# Reading a nanobody interface with AlgF, swap by swap

Our target was the alginate biosynthesis protein AlgF: MALINYTQAVIPQTLPAGDFLAYTVPANTVAQVRASTFYNKSAAPITLKVSVVPSGAKLGAQHQVAQKNIPATSSYLNPEIINHVLKAGDKLYINGEGLNAYISVMEQVT

Our starting nanobody, numbered sequentially along its chain, was: QVQLQESGGGLVQPGGSLRLSCAASGFTDNDGDMSWVRQAPGEGREWVSDIDDDGSITYYADSVKGRFTIARDNVKNTLYLLMDSLKSDDTAVYYCARQDRDYELNGNHFYWGQGTQVTVSS

Modelled complex:
Amino acid sequence: MALINYTQAVIPQTLPAGDFLAYTVPANTVAQVRASTFYNKSAAPITLKVSVVPSGAKLGAQHQVAQKNIPATSSYLNPEIINHVLKAGDKLYINGEGLNAYISVMEQVT
Amino acid sequence: QVQLQESGGGLVQPGGSLRLSCAASGFTDNDGDMSWVRQAPGEGREWVSDIDDDGSITYYADSVKGRFTIARDNVKNTLYLLMDSLKSDDTAVYYCARQDRDYELNGNHFYWGQGTQVTVSS
């Protein structure tokens, strides 16, 4: 019997500058992204980049799975990551200074 | 409760070096990833460097790559940042940061220390 939790991999927050290490899947856990939201509250467009980095790998260009120029005062779902499975130790990196981000996952303890 | 305490900041001339330390305690998972984040006057926070649970995988922002080295000692629960070839643009408060599970929020929450000031001036 696997223990399943729906949890906030990224609680609602404004993204910092740079490649933000937003979430690392806990040990003995498999995660699935269930929902994601990005909101640009600013007056100018902001480019969102999202990367999924396998455990044991260093962040590189090959890990980027999404890029979106989000207009001023607009939201973006980022469907490119929804429903994807992340294994223990996998990392989610987000670049998008000033965006508000909120990401929910289902975590299953193995 | 969770605690992060940074130390090792100070005033240094351009080209100088500093070693920052961060003592960590109270986290649910002792082997979590750790990060250095800095905030310059009037700016937002900037993610500087990351290190994974056993120290084998590191990340550096382009602005510091080749000059800064991140390391950790999991026996002492201490994170380090060795800063070499410091520039005036490196002037900032440096925070160590780490996620842990927050049962009240039912989510991962970033924890920060109070920060340590690094000032690079001629």

Every structure and binding outcome here was predicted by computation, and none was measured.

## 1. S35Y

The predicted effect of S35Y, in CDR1, was severely detrimental to binding. The serine had no steady contact with AlgF, yet with tyrosine there the binder could not be placed confidently. Perhaps a large ring simply had no room.

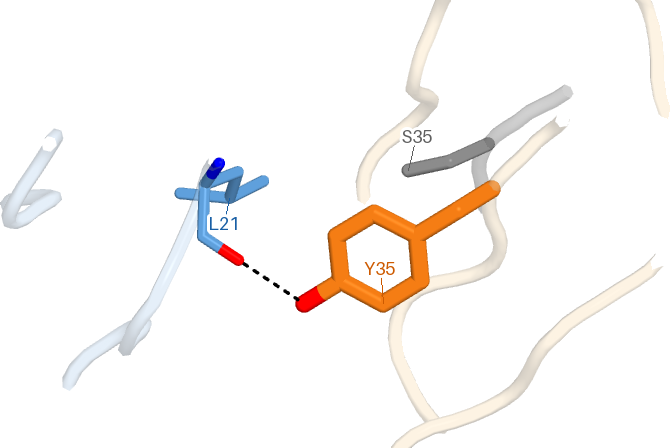
S35Y beside target L21, with the old side chain gray, the new one orange and the target blue. Only one of the repeated predictions is pictured each time, with dashes for its possible hydrogen bonds; the discussion ignores those that don't recur across predictions.

## 2. I57H

Computationally, the binder carrying I57H in CDR2 bound far less favorably than the running best. Isoleucine had rested against target G56 and K58, and histidine left the pose uncertain. A polar ring may have been a poor substitute for branched hydrocarbon on that loop.

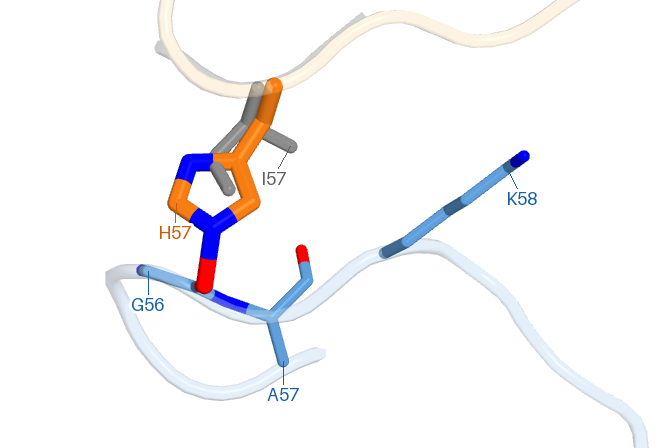
I57H with target G56, A57 and K58.

## 3. D52E

Carrying D52E in CDR2, the modelled complex appeared much less stable than the running best. Aspartate had only grazed target K91, but glutamate gave no reliable pose. Notice that the charge was unchanged, which points toward side-chain geometry.

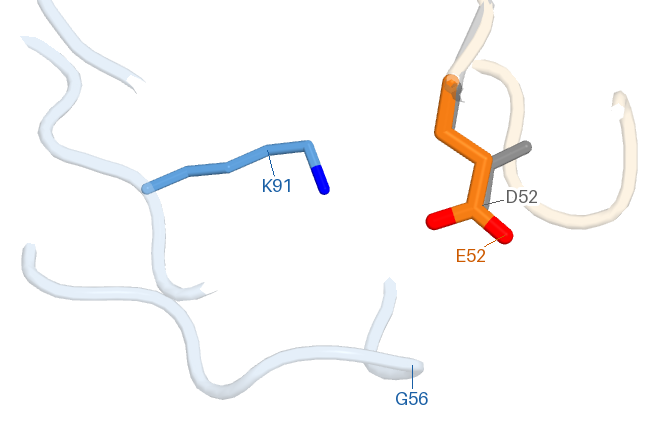
D52E laid onto the earlier pose, with target G56 and K91.

## 4. D52Y

When the binder took on D52Y instead, the predicted result was a loss of binding. Again no convincing pose emerged. Yet bulky tyrosine cost less than glutamate, so neither size nor the faint contact with target K91 explained the order.

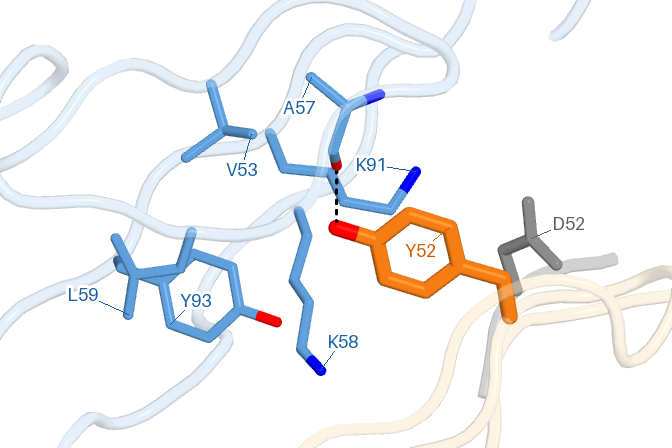
D52Y amid target residues including K58, K91 and Y93.

## 5. Q99F, D100Y, H109K and F110Y

The joint effect of Q99F, D100Y, H109K and F110Y, all in CDR3, on predicted binding was strongly detrimental. Q99 had hydrogen-bonded to the backbone of target A22, while H109 lay against target I11 and F110 against target F20. D100 had no steady partner. The variant found no dependable pose, and we could not blame any single swap.

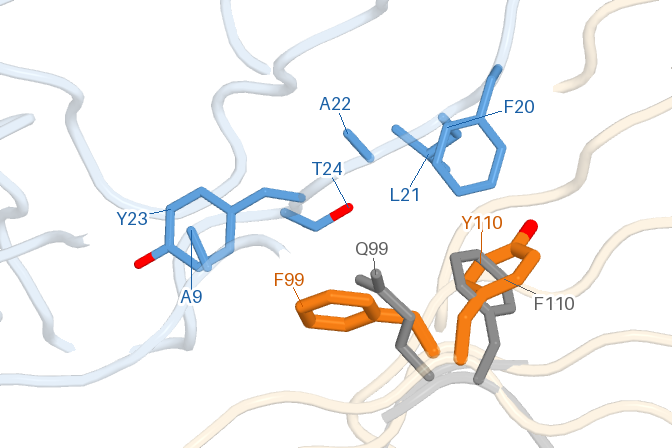
Q99F and F110Y with target A9 and F20 through T24.

## 6. D53A

In the calculation, the binder carrying D53A in CDR2 bound more favorably than the running best, and took its place. Neither residue touched AlgF steadily, although binder Y59 gained packing against target Y93. The benefit may have been indirect, since contacts at the swapped position did not explain it.

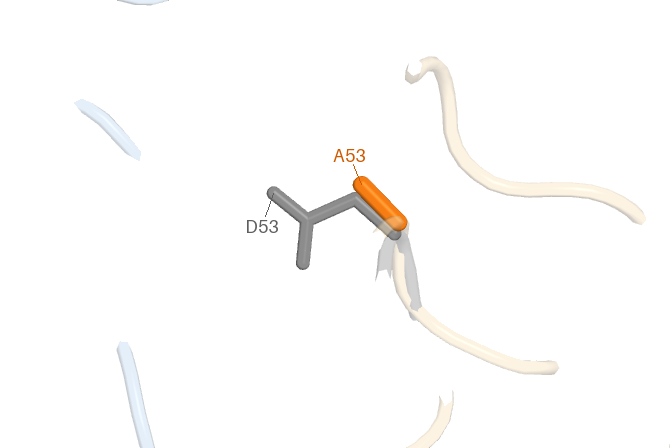
D53A, with no target residue close enough to draw.

## 7. I57L

With I57L added, the predicted complex appeared far less stable than the running best. Where isoleucine had lain on target G56 and K58, leucine gave no trustworthy pose. These side chains share their size and greasy character but branch differently. Together with the histidine result, that suggested a need for isoleucine's particular shape.

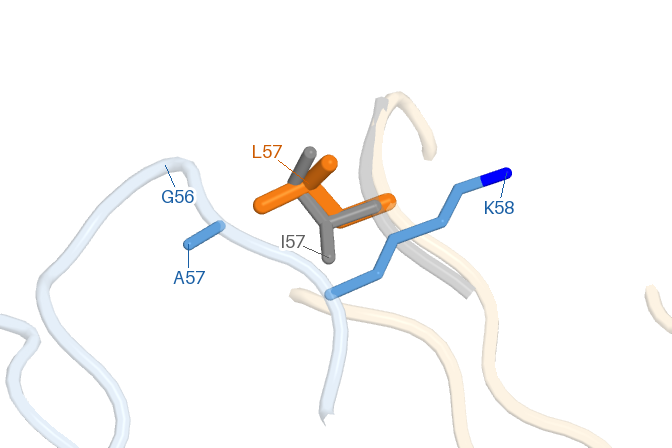
I57L with target G56, A57 and K58.

## 8. R101H

Giving the binder R101H, in CDR3, brought a large improvement in predicted binding. Arginine had formed a salt bridge with target E107. Histidine instead settled against target Y23 and P26 and hydrogen-bonded to the backbone of T24.

Binder Q99 changed partners too, leaving the backbone of target A22 to pack against Y23 and bond with both the backbone and side chain of T24. In this background, the compact ring may have helped CDR3 fit along that strand. The running best now carried D53A and R101H.

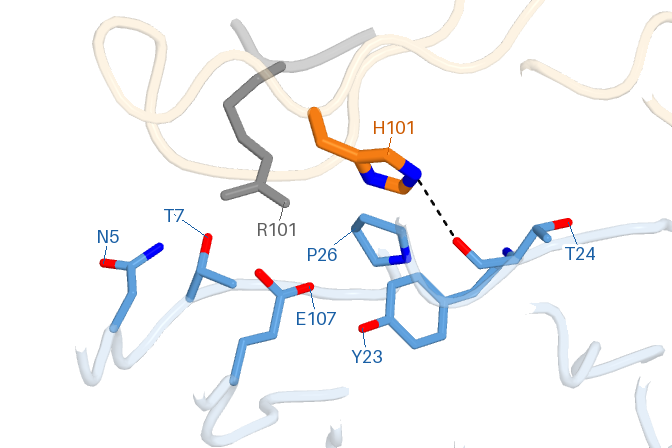
R101H with target residues including Y23, T24, P26 and E107.

## 9. I57N, T58A, Q99Y and Y103S

The computed effect of I57N and T58A in CDR2, with Q99Y and Y103S in CDR3, was a steep loss of binding. Consider what had been there: I57 on target G56 and K58, T58 brushing that same lysine, Q99 bonded to target T24, and Y103 against target T7 and E107. With all of these altered, no credible pose remained. Earlier steps made I57N a suspect, but it was not tested alone.

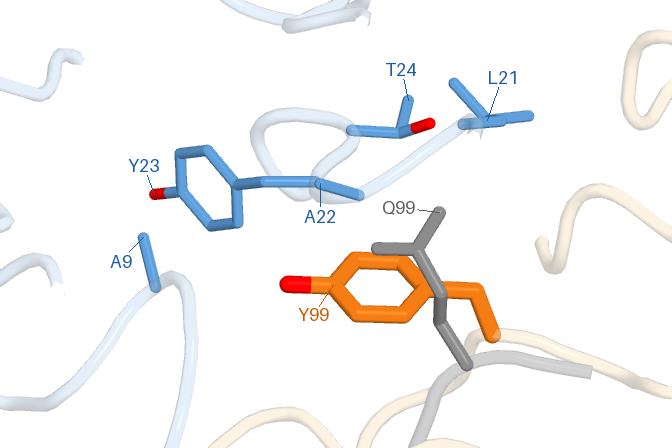
Q99Y laid onto the earlier pose, with target A9 and L21 through T24.

## 10. S35A, D54S, D100Y and G107Q

Computationally, the binder carrying S35A, D54S, D100Y and G107Q, spread across the three CDRs, bound better than the running best, and all four swaps were carried forward. In CDR3, glycine had only skimmed target T7, Q8 and I11, whereas glutamine hydrogen-bonded to Q8 and packed against Q8 and I11. The other new residues made no steady contact.

Elsewhere, binder N106 gained backbone pairing with target Q8, W47 traded target P16 for L21, and H109 let go of target I11. Glutamine's reach and amide offered a tempting explanation, but the credit belonged to the group.

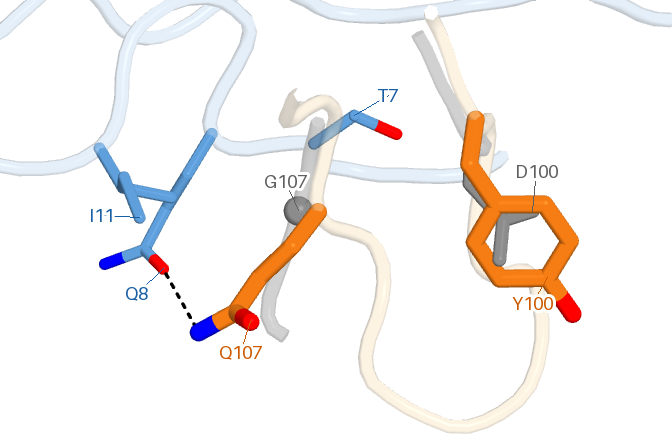
G107Q and D100Y with target T7, Q8 and I11.

## 11. F110P

Carrying F110P in CDR3, the modelled complex appeared less stable than the running best. Phenylalanine had covered target F20 and L21, while proline scarcely reached target Q13. Binder Q99 also lost its hydrogen bonds to target T24, turning to the backbone of L21. Removing the ring probably uncovered a hydrophobic patch and unsettled nearby contacts.

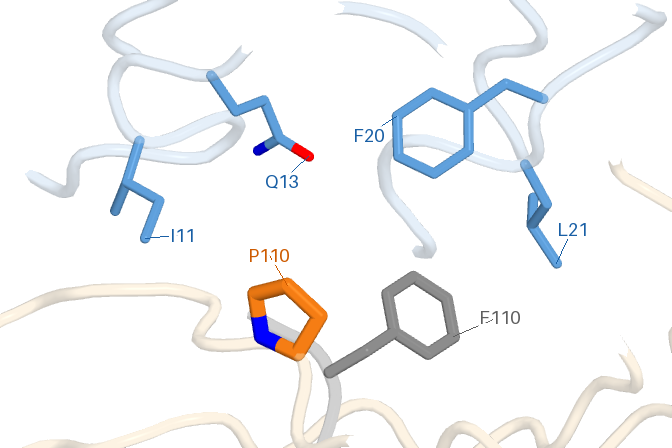
F110P with target I11, Q13, F20 and L21.

## 12. N108G

When the binder took on N108G in CDR3, the result was a large predicted loss of binding. Glycine kept the backbone pairing with target Q8. Gone were asparagine's hydrogen bonds to the backbones of target A9 and A22, and its packing against A9 and Y23. The amide seemed to bridge two target strands, and glycine may also have loosened the loop.

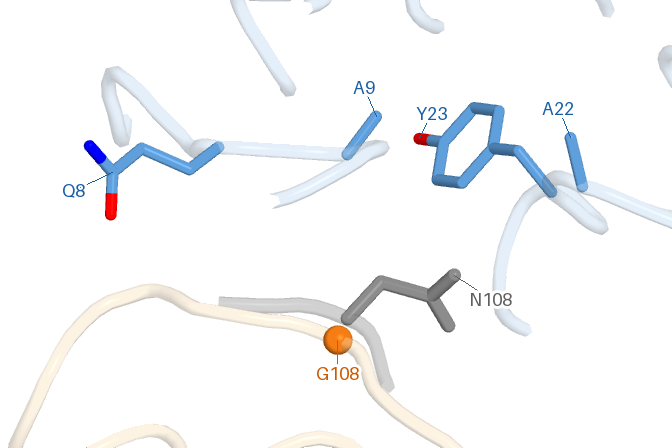
N108G with target Q8, A9, A22 and Y23.

## 13. D33Y, D50L, Y59N and H101R

The combined effect of D33Y, D50L, Y59N and H101R on predicted binding was heavily detrimental. D33 in CDR1 had hydrogen-bonded to target T24, and D50 and Y59 in CDR2 to target Y93 and D19, respectively. H101 had leaned on target P26. The variant could not be positioned reliably, and the individual costs could not be separated.

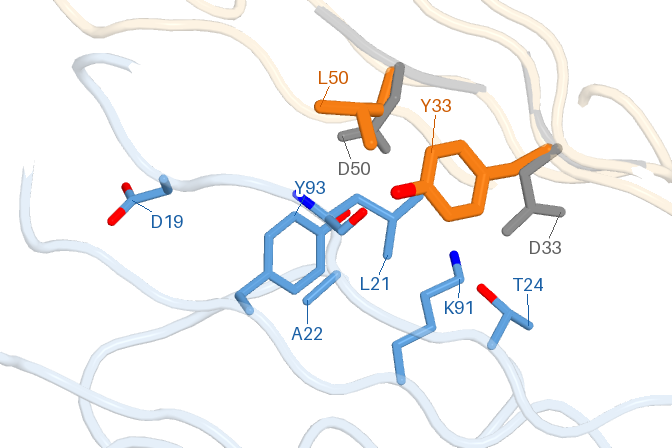
D33Y and D50L laid onto the earlier pose, with target residues including L21, T24 and Y93.

## 14. D33L

By prediction, the binder carrying D33L bound far less favorably than the running best. Aspartate had packed against target L21 and T24 and hydrogen-bonded to T24, and leucine left the pose unresolved. Its side chain cannot accept a hydrogen bond, so the site likely needed a polar group. Charge may have mattered too, since D33 had formed a salt bridge with target K91 in the starting design.

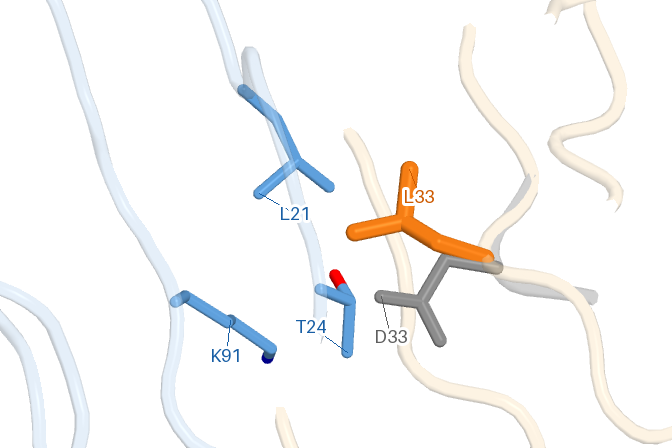
D33L laid onto the earlier pose, with target L21, T24 and K91.

## 15. H101R

With H101R alone, the computed complex appeared about as stable as the running best, which kept its histidine. Arginine gave up target P26 for a hydrogen bond to target T7 and the salt bridge with target E107.

Now recall step 8, where the opposite swap mattered greatly. The swaps from step 10 had arrived in between and may have made this position less decisive, though the contacts did not settle why.

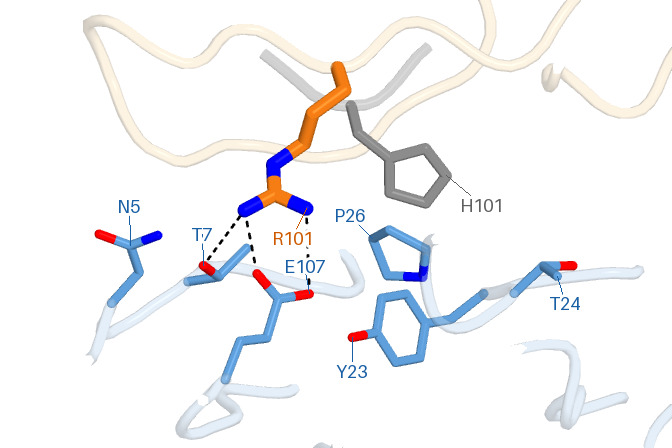
H101R with target residues including T7, P26 and E107.

## 16. F110S

Giving the binder F110S produced a large loss of predicted binding. Serine made no steady contact in place of the ring's packing against target F20 and L21, and the pose shifted. Binder D33 and Q99 lost contacts with target T24, and I57 came off target K58. As with proline, the missing ring was the likely cause, and a small polar replacement fared even worse.

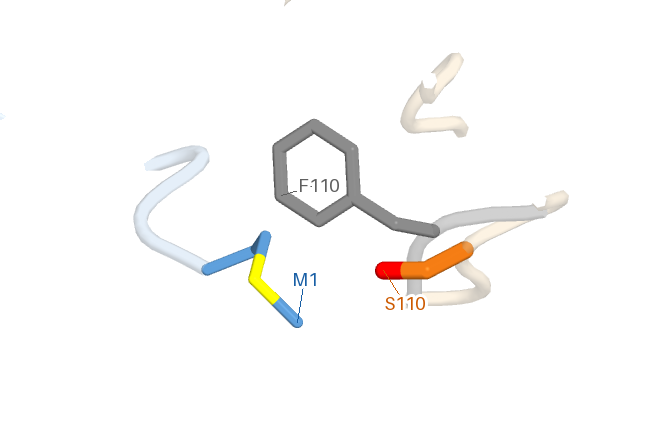
F110S with the old binder laid onto the new pose, and target M1 drawn.

## What the predictions favored

The best design overall came from step 10 and carried S35A, D53A, D54S, D100Y, R101H and G107Q. It was predicted to bind far better than the start, with a confidently modelled interface.

Here was its sequence: QVQLQESGGGLVQPGGSLRLSCAASGFTDNDGDMAWVRQAPGEGREWVSDIDASGSITYYADSVKGRFTIARDNVKNTLYLLMDSLKSDDTAVYYCARQYHDYELNQNHFYWGQGTQVTVSS

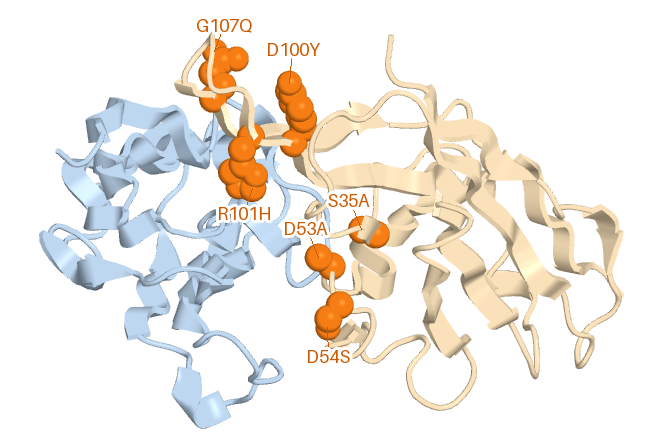
The final complex, with AlgF pale blue, the binder pale orange and side chains that differ from the start as orange spheres.

So what did AlgF want from a binder? In CDR3, the predictions favored an aromatic F110 over target F20 and L21, and the short amide of N108 between the backbones of target A9 and A22. The best design also set glutamines at 99 and 107 against target T24 and Q8, though neither was tested alone. Histidine at 101 was strongly preferred in one background, and arginine matched it in another.

Outside CDR3, they favored a small acidic D33 at target T24 and a beta-branched I57 on target G56 and K58. Binder D50 and Y59 supplied hydrogen bonds to target Y93 and D19, while framework R45 and W47 paired with the backbone of target A17.

They disfavored tyrosine at binder position 35, glutamate or tyrosine at 52, leucine at 33, and stripping the side chains from 108 or 110. Finally, be wary of swaps that look conservative: D52E and I57L each brought a large predicted loss.